Mutating a nanobody against an archaeal PIN domain-containing protein

The target is a PIN domain-containing protein from Archaea: MNTYVIDAYAWVEYFNGSPLGELVQEIVEDSTNIIYTNIVTVAELASSYSRNRLSFEGECKILKTLSRFHYIDENFAFEAGILHAKLRKDRKHIGLADTFVLLTARKHKAKVVTGDEDFRGLKEVIMIK

The starting binder is a nanobody, numbered sequentially along its chain: QVKLQESGGGLVQPGGSLRLSCASSVPLSSFMIMGWYRQAPGKQRELVAGIFRRGKALYADSVKGRFTISRDDAKNTVFLQMNSLTTEDTAVYYCNAFEAKGFLSSDYWGQGTQVTVSS

Structure prediction before any mutation:
């Protein structure tokens, strides 16, 4: 049994049906895996679909079916802010959304599945590209 | 055009079993998830079971342990084995398939098959 956090990049590849999305499919559709999605990733995906003038409603139901949402409470946000400041010393472009995803993975002893270069080199990250 | 055709519905006594089939006019790999919804009179349509391409299955709490969804890609068919039926399982059962490709997605629905559980 393995635990993963899927970020917006990886979910987009999965829903687009791209070659990179095939690795994501292997992970999220394996019933032996536990899948988390940080709630901020929902916002990122909804924004991405809306900028293309498309509805995310159907895909969001699938995302909720395949994964467990990790919500952001005050303590999580505080911890994430401190982690973000630390990460920026070596990763100038890492954002708060990336940091929420990473902190989610740490709290669940999980690995992040992503193609976002801001994650490359972190021990708890699986790069799909 | 995608077509989904259900079969296997009918009348059964409580405690009995039925097996529903949903035949697809296109390969099942075209769909991210296929499954079954049901709608009882006066109620909203609800998810019963779903199955992803790689075989991960999900079930409504009310049917977990009694129903089994499966797929046969060679026959382009999804099955719902329904065991230990109760009168509360009486509904029209609809096959559904969800396709996602690029940023586009579509739901496809069958016409429904009636399942009636009565003494």
């Amino acid at each position: 049994m393995n635990t993963y956090v899927i970020d917006a990049y990886a979910w987009v590849e999965y829903f687009n049906g791209s070659p990179l999305g095939e690795l994501v499919q292997e992970i999220v559709e394996d019933s032996t895996n536990i899948i988390y999605t940080n709630i901020v990733t929902v916002a990122e995906l909804a924004s991405s679909y809306s900028r293309n003038r498309l509805s995310f409603e159907g895909e969001c139901k699938i995302l909720k079916t395949l994964s467990r949402f990790h919500y952001i409470d005050e303590n999580f946000a505080f911890e994430a802010g401190i982690l973000h400041a630390k990460l920026r010393k070596d990763r100038k472009h890492i954002g708060l959304a990336d940091t929420f995803v990473l902190l989610t993975a740490r709290k669940h002893k999980a690995k992040v599945v992503t193609g976002d270069e801001d994650f490359r080199g972190l021990k708890e990250v699986i790069m799909i590209k | 055009q995608v077509k989904l055709q259900e079969s296997g519905g009918g009348l059964v006594q409580p405690g009995g079993s039925l097996r529903l089939s949903c035949a697809s006019s296109v390969p099942l790999s075209s769909f991210m998830i296929m499954g079954w919804y049901r709608q009882a009179p006066g109620k909203q349509r609800e998810l019963v079971a779903g199955i992803f391409r790689r075989g991960k299955a999900l079930y409504a709490d009310s049917v977990k342990g009694r129903f089994t969804i499966s797929r046969d890609d060679a026959k382009n068919t999804v099955f719902l084995q329904m065991n230990s039926l109760t009168t509360e399982d009486t509904a029209v059962y609809y096959c559904n398939a969800f396709e996602a490709k690029g940023f586009l997605s579509s739901d496809y629905w069958g016409q429904g098959t009636q399942v009636t559980v009565s003494s």

All structures and binding outcomes here are computed predictions, and none has been checked by experiment.

What happens when the binder takes G102Y and S105K in CDR3, where G102 makes a backbone-to-backbone hydrogen bond with target N16 and S105 hydrogen-bonds to target E59? The pair is predicted to diminish binding sharply, so the starting design remains the current lead. The variant has no reliable modeled placement, leaving no new contacts to explain why.

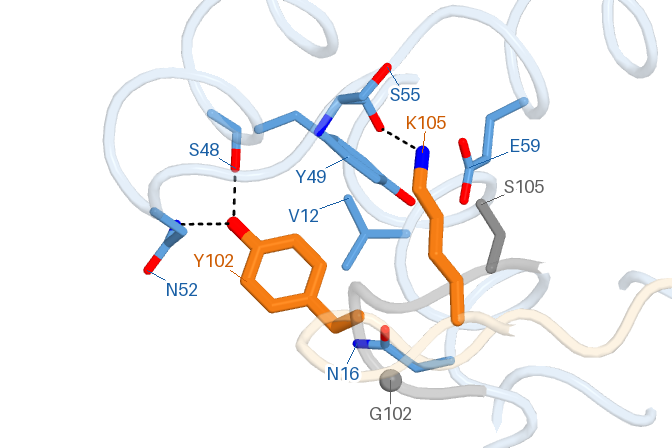
Binder mutations G102Y and S105K are shown with target N16, Y49 and E59, with old side chains gray, new ones orange and target residues blue. In every panel, a dashed line is a polar contact in that particular model; only those that persist from model to model count as bonds in the text.

How does the binder fare with L58Q, at a CDR2 leucine resting against target T65, and G102P, at the glycine bonded to target N16? It is inferior by the score. Q58 adds a hydrogen bond to T65, and binder R53 gains one to target Q25, but P102 merely rests against N16. Binder F103 also loses target Y49, and binder L104 loses target L54. Proline restricts the backbone and has no amide hydrogen to donate, which may unsettle CDR3.

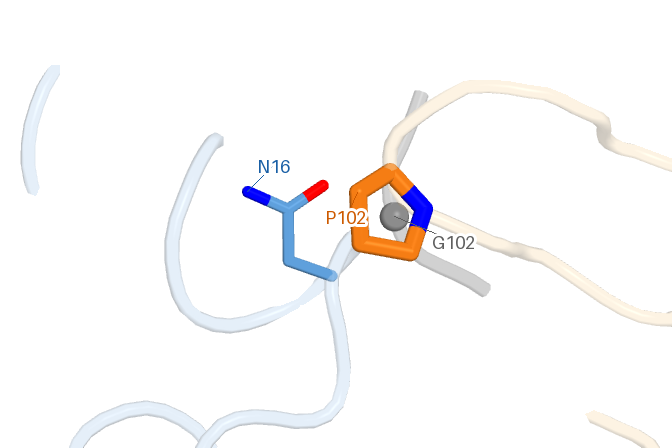
Binder mutation G102P is shown beside target N16.

Suppose the binder combines L58Y, beside target T65, with G102Y, beside target N16, and F103V, replacing a ring that lies against target Y49, N52 and L54: what follows? The combination is computed to be strongly unfavorable. No trustworthy complex emerges. Valine may be too short to cover that patch, though the trial does not separate the mutations.

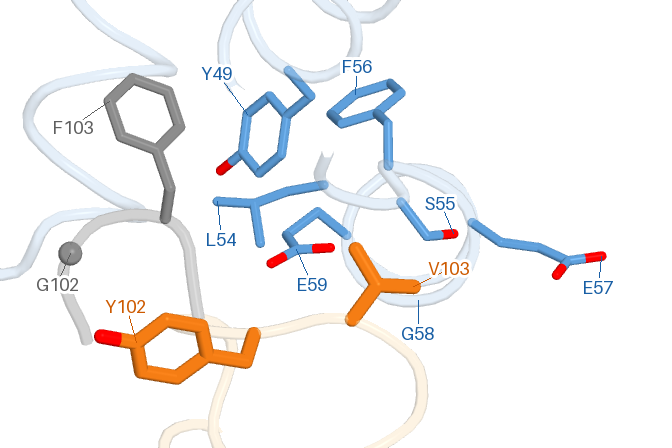
Binder mutations G102Y and F103V are laid onto the earlier design's pose near target Y49, L54 and E59.

Binder K56 hydrogen-bonds to the backbone of target V28 and touches target E29, S31 and L66. What comes of pairing K56M with F103I, at the ring covering target Y49, N52 and L54? Predicted binding is greatly diminished. M56 meets target E29, D30 and S31 without the hydrogen bond, and I103 reaches only L54. Binder F52, G102 and L104 also lose their links to target T65, N16 and L54, respectively, suggesting that both CDR2 and CDR3 loosen.

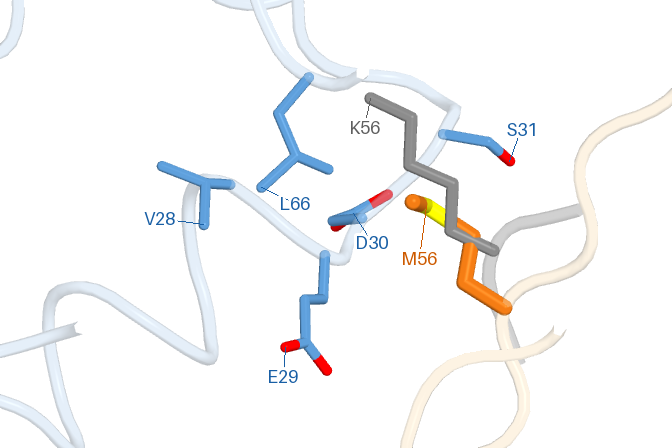
Binder mutation K56M appears among target V28, E29, D30, S31 and L66.

What about R53K and A100R, given that binder R53 has a backbone hydrogen bond with target E29 and A100 only grazes target F15? By the score, this variant is far inferior. Its placement is uncertain, so it is only a guess that a long, charged arginine fits poorly beside the nonpolar F15.

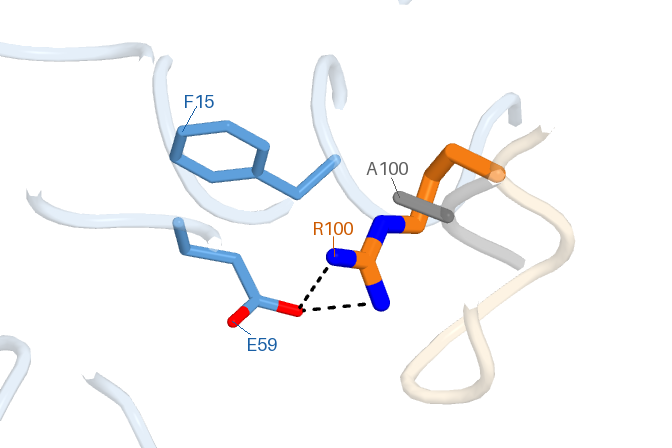
Binder mutation A100R is drawn with target F15 and E59.

Binder F52 lies across target E29, I62, T65 and L66, while binder F98 covers target G58, E59 and I62. How do F52I and F98A change things? They are computed to be unfavorable. I52 keeps the same partners, but A98 makes no lasting contact. Elsewhere, binder R53 gains a hydrogen bond to target Q25 and a salt bridge to E29, and binder K101 bonds to the backbone of target F15, while binder R54 loses target Q25 and E26 and its bond to E29. The lost packing at position 98 is a plausible cause, though it is not isolated.

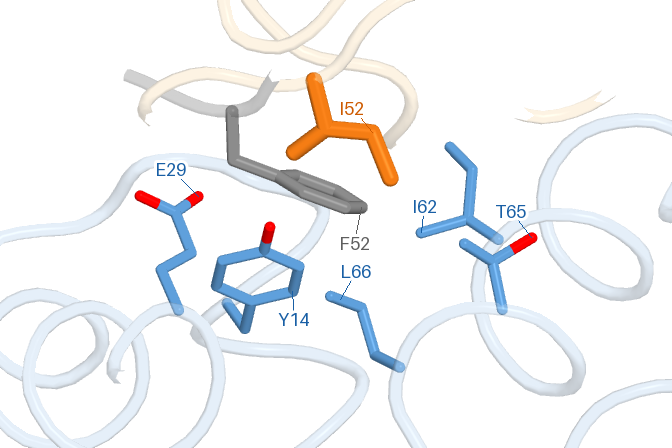
Binder mutation F52I is shown against target Y14, E29, I62, T65 and L66.

What if the binder's ring over target G58, E59 and I62 gains a hydroxyl through F98Y, while S105G removes the serine side chain beside E59? A large drop in binding is predicted. No dependable arrangement is found for the two chains. Both mutations border E59, so disturbed hydrogen bonding there is one possibility.

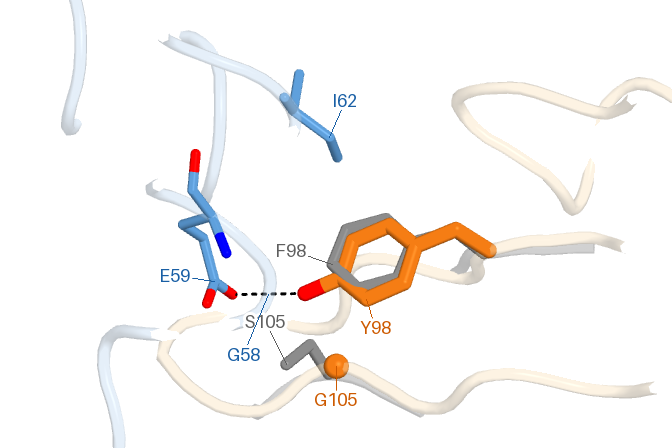
Binder mutations F98Y and S105G appear with target G58, E59 and I62.

Binder M32 nestles against target Y14, F15 and I62. How does M32F do alongside F98K and S105R, which put positive charges at two positions touching target E59? The set is far inferior by the score. It cannot be placed with confidence, and any attraction to E59 may fail to repay the disruption of nonpolar packing around I62.

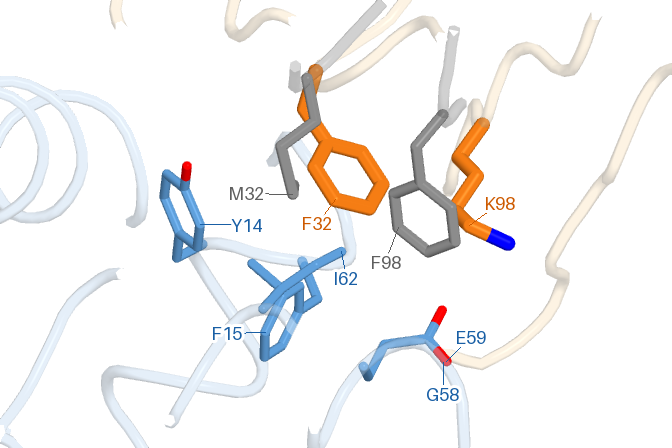
Binder mutations M32F and F98K are shown with target Y14, F15, E59 and I62.

Where do I33L and F52Y leave the binder, when I33 just brushes target I62 and F52 contacts target E29, I62, T65 and L66? They are computed to be highly unfavorable. The modeled complex is unreliable, but one possible cost is burying a tyrosine hydroxyl near the greasy I62 and L66.

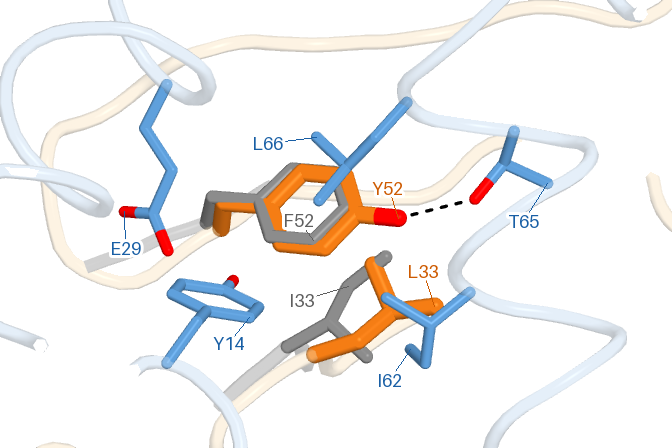
Binder mutations F52Y and I33L are drawn near target E29, I62, T65 and L66.

What is the effect of F103M and L104H, where binder F103 covers target Y49, N52 and L54 and binder L104 also leans on L54? The pair is predicted to boost binding, and this variant becomes the current lead. M103 keeps the ring's partners and adds a backbone hydrogen bond to target N16, while H104 only skims target L54 and E59. Binder K101 gains a backbone bond with target F15. Flexible methionine may let the loop settle closer, although H104 could share the credit.

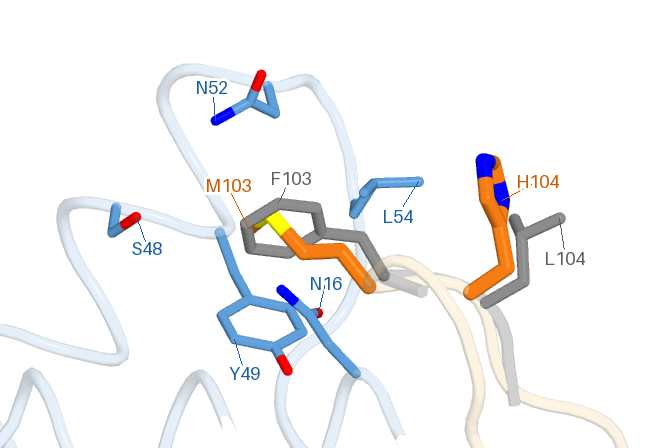
Binder mutations F103M and L104H appear with target N16, Y49, N52 and L54.

In the current lead, K56 touches target E29 and L66, and L58 touches target T65. How do K56L and L58N compare? They are superior by the score, and both are carried forward. L56 sits against target E29 and S31, and N58 stays on T65, while binder K101 loses its bond to target F15. These contacts do not readily explain the gain.

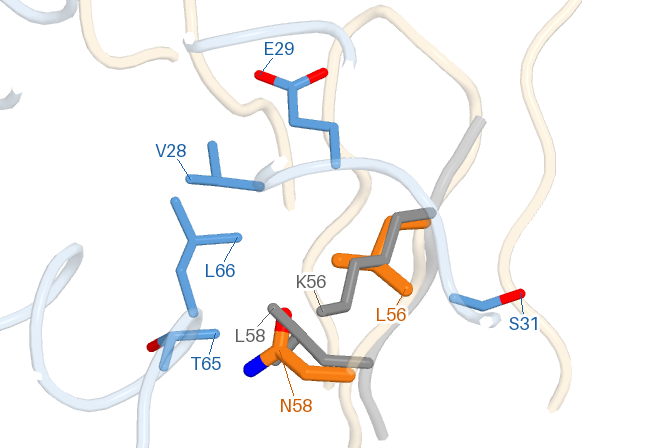
Binder mutations K56L and L58N are shown with target E29, S31, T65 and L66.

Binder L56 now rests on target E29 and S31, G102 grazes target F15 and N16, and M103 covers target S48, Y49, N52 and L54. What do L56T, G102F and M103V bring? They are predicted to diminish binding severely. No credible placement results. As in earlier trials, a ring at 102 or a beta-branched residue at 103 may suit the loop poorly.

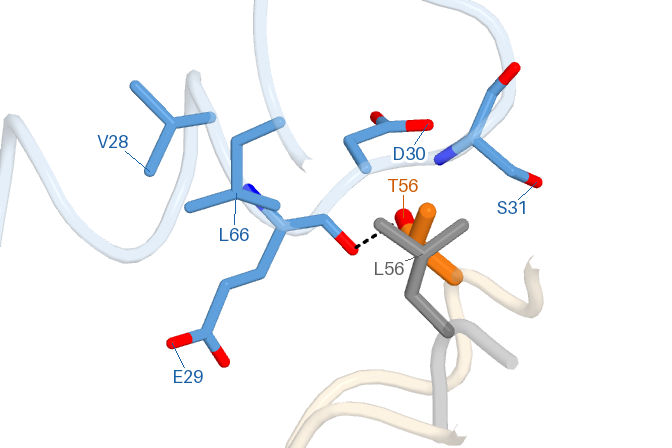
Binder mutation L56T is drawn among target V28, E29, D30, S31 and L66.

How does the binder respond to G102Y and H104W, where the glycine lightly touches target F15 and N16 and the histidine lightly touches target L54? The result is computed to be very unfavorable. Y102 only brushes N16 and W104 only brushes L54, so the added bulk appears to buy no packing, though that alone does not explain so large a loss.

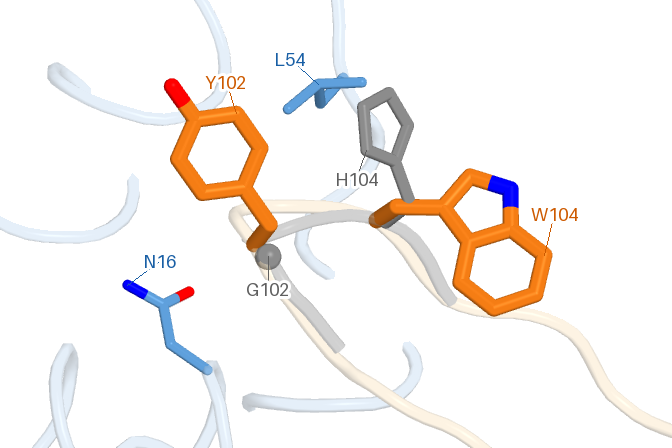
Binder mutations G102Y and H104W appear beside target N16 and L54.

Binder R54 lies along target Q25, E26 and E29, with a backbone hydrogen bond to E29. What if R54K joins F52M, at the ring on target E29, I62, T65 and L66, and M103F, at the methionine on target S48, Y49, N52 and L54? The score puts this variant far below the current lead. Its binding geometry is unresolved. Since the starting design accommodates F103, the CDR2 mutations are reasonable suspects.

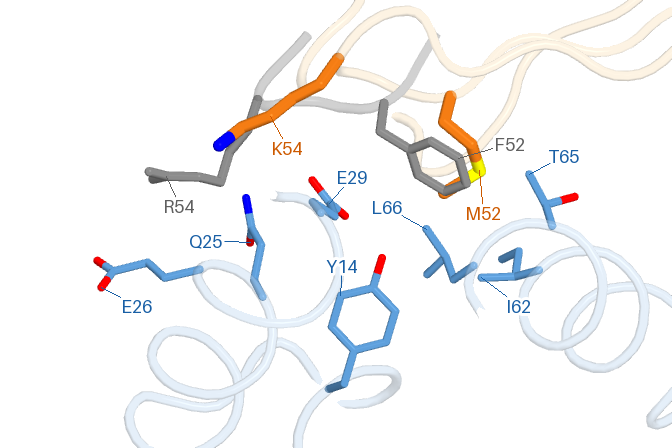
Binder mutations F52M and R54K are shown with target Q25, E26, E29, I62 and L66.

What results from L56H, A100L and M103Y, when binder L56 contacts target E29 and S31, A100 now presses on target F15, and M103 covers the patch around target Y49? Together they are computed to be strongly unfavorable. There is no convincing complex to inspect, but larger side chains at 100 and 103 might crowd CDR3 against the target.

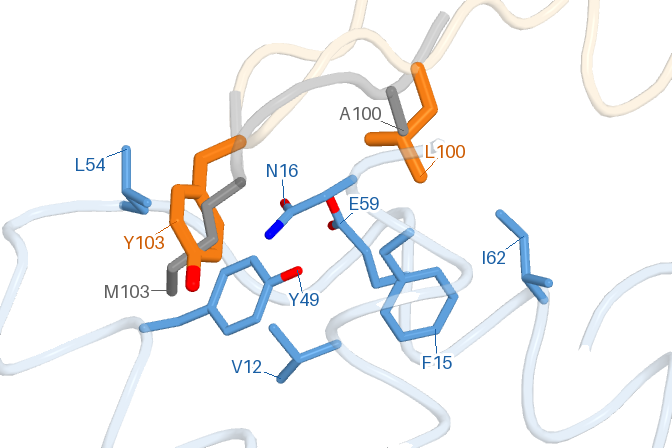
Binder mutations M103Y and A100L are drawn near target F15, N16, Y49 and L54.

Binder I33 skims target I62, N58 rests on target T65, and G102 grazes target F15 and N16. How do I33V, N58F and G102N fare? They are predicted to boost binding, and all three enter the current lead. V33 packs against I62, F58 lies on T65, and N102 forms a backbone-to-backbone bond with N16, while binder K101 regains its bond with F15. Asparagine tolerates some backbone shapes typical of glycine and may steady the loop, but better packing at 33 or 58 could matter as much.

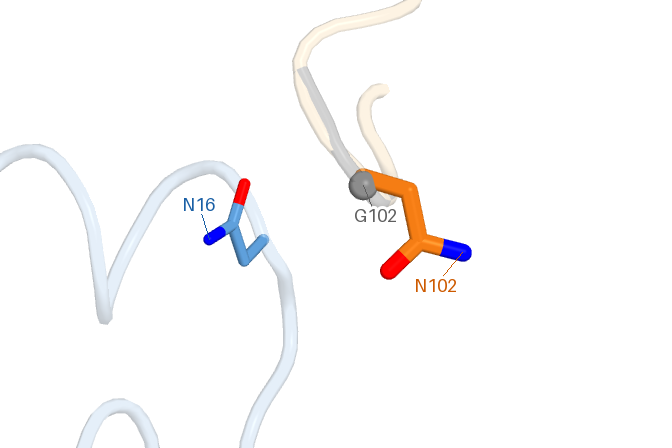
Binder mutation G102N is shown next to target N16.

The best design overall carries I33V, K56L, L58F, G102N, F103M and L104H. It is far superior to the start by the score, and its interface is modeled with confidence: QVKLQESGGGLVQPGGSLRLSCASSVPLSSFMVMGWYRQAPGKQRELVAGIFRRGLAFYADSVKGRFTISRDDAKNTVFLQMNSLTTEDTAVYYCNAFEAKNMHSSDYWGQGTQVTVSS

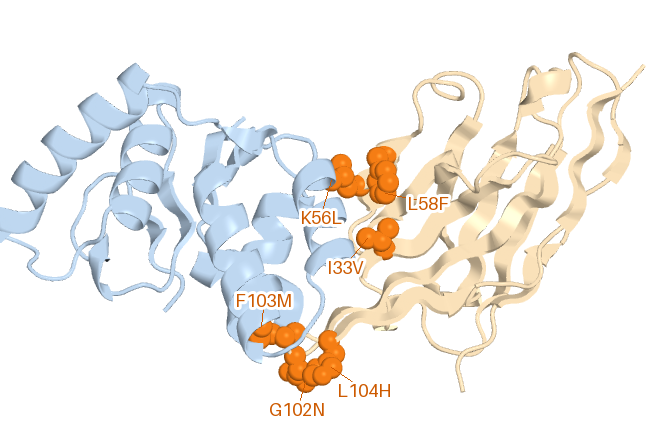
The whole final complex shows the target in pale blue and the binder in pale orange, with side chains that differ from the start as orange spheres.

For this target, the predictions favor a nonpolar center in which binder M32, V33, F52 and F98 gather around target I62, with M32 also reaching target Y14 and F15. At the edges, they favor keeping binder R53 and R54, with their backbone bonds to target E29, and binder S105, bonded to target E59. Leucine serves at binder position 56, while position 58 seems permissive, since both asparagine and phenylalanine meet target T65 in improved designs. In CDR3, they favor backbone bonds to target F15 and N16, with asparagine or glycine at 102 and a flexible methionine at 103 covering target Y49, N52 and L54, accompanied by binder H104.

The predictions argue against aromatic residues or proline at binder position 102, valine, isoleucine or tyrosine at 103, bulky residues at 100, and replacing F52, F98 or S105. Because every trial changes several residues together, these preferences are inferred from combinations rather than established one position at a time.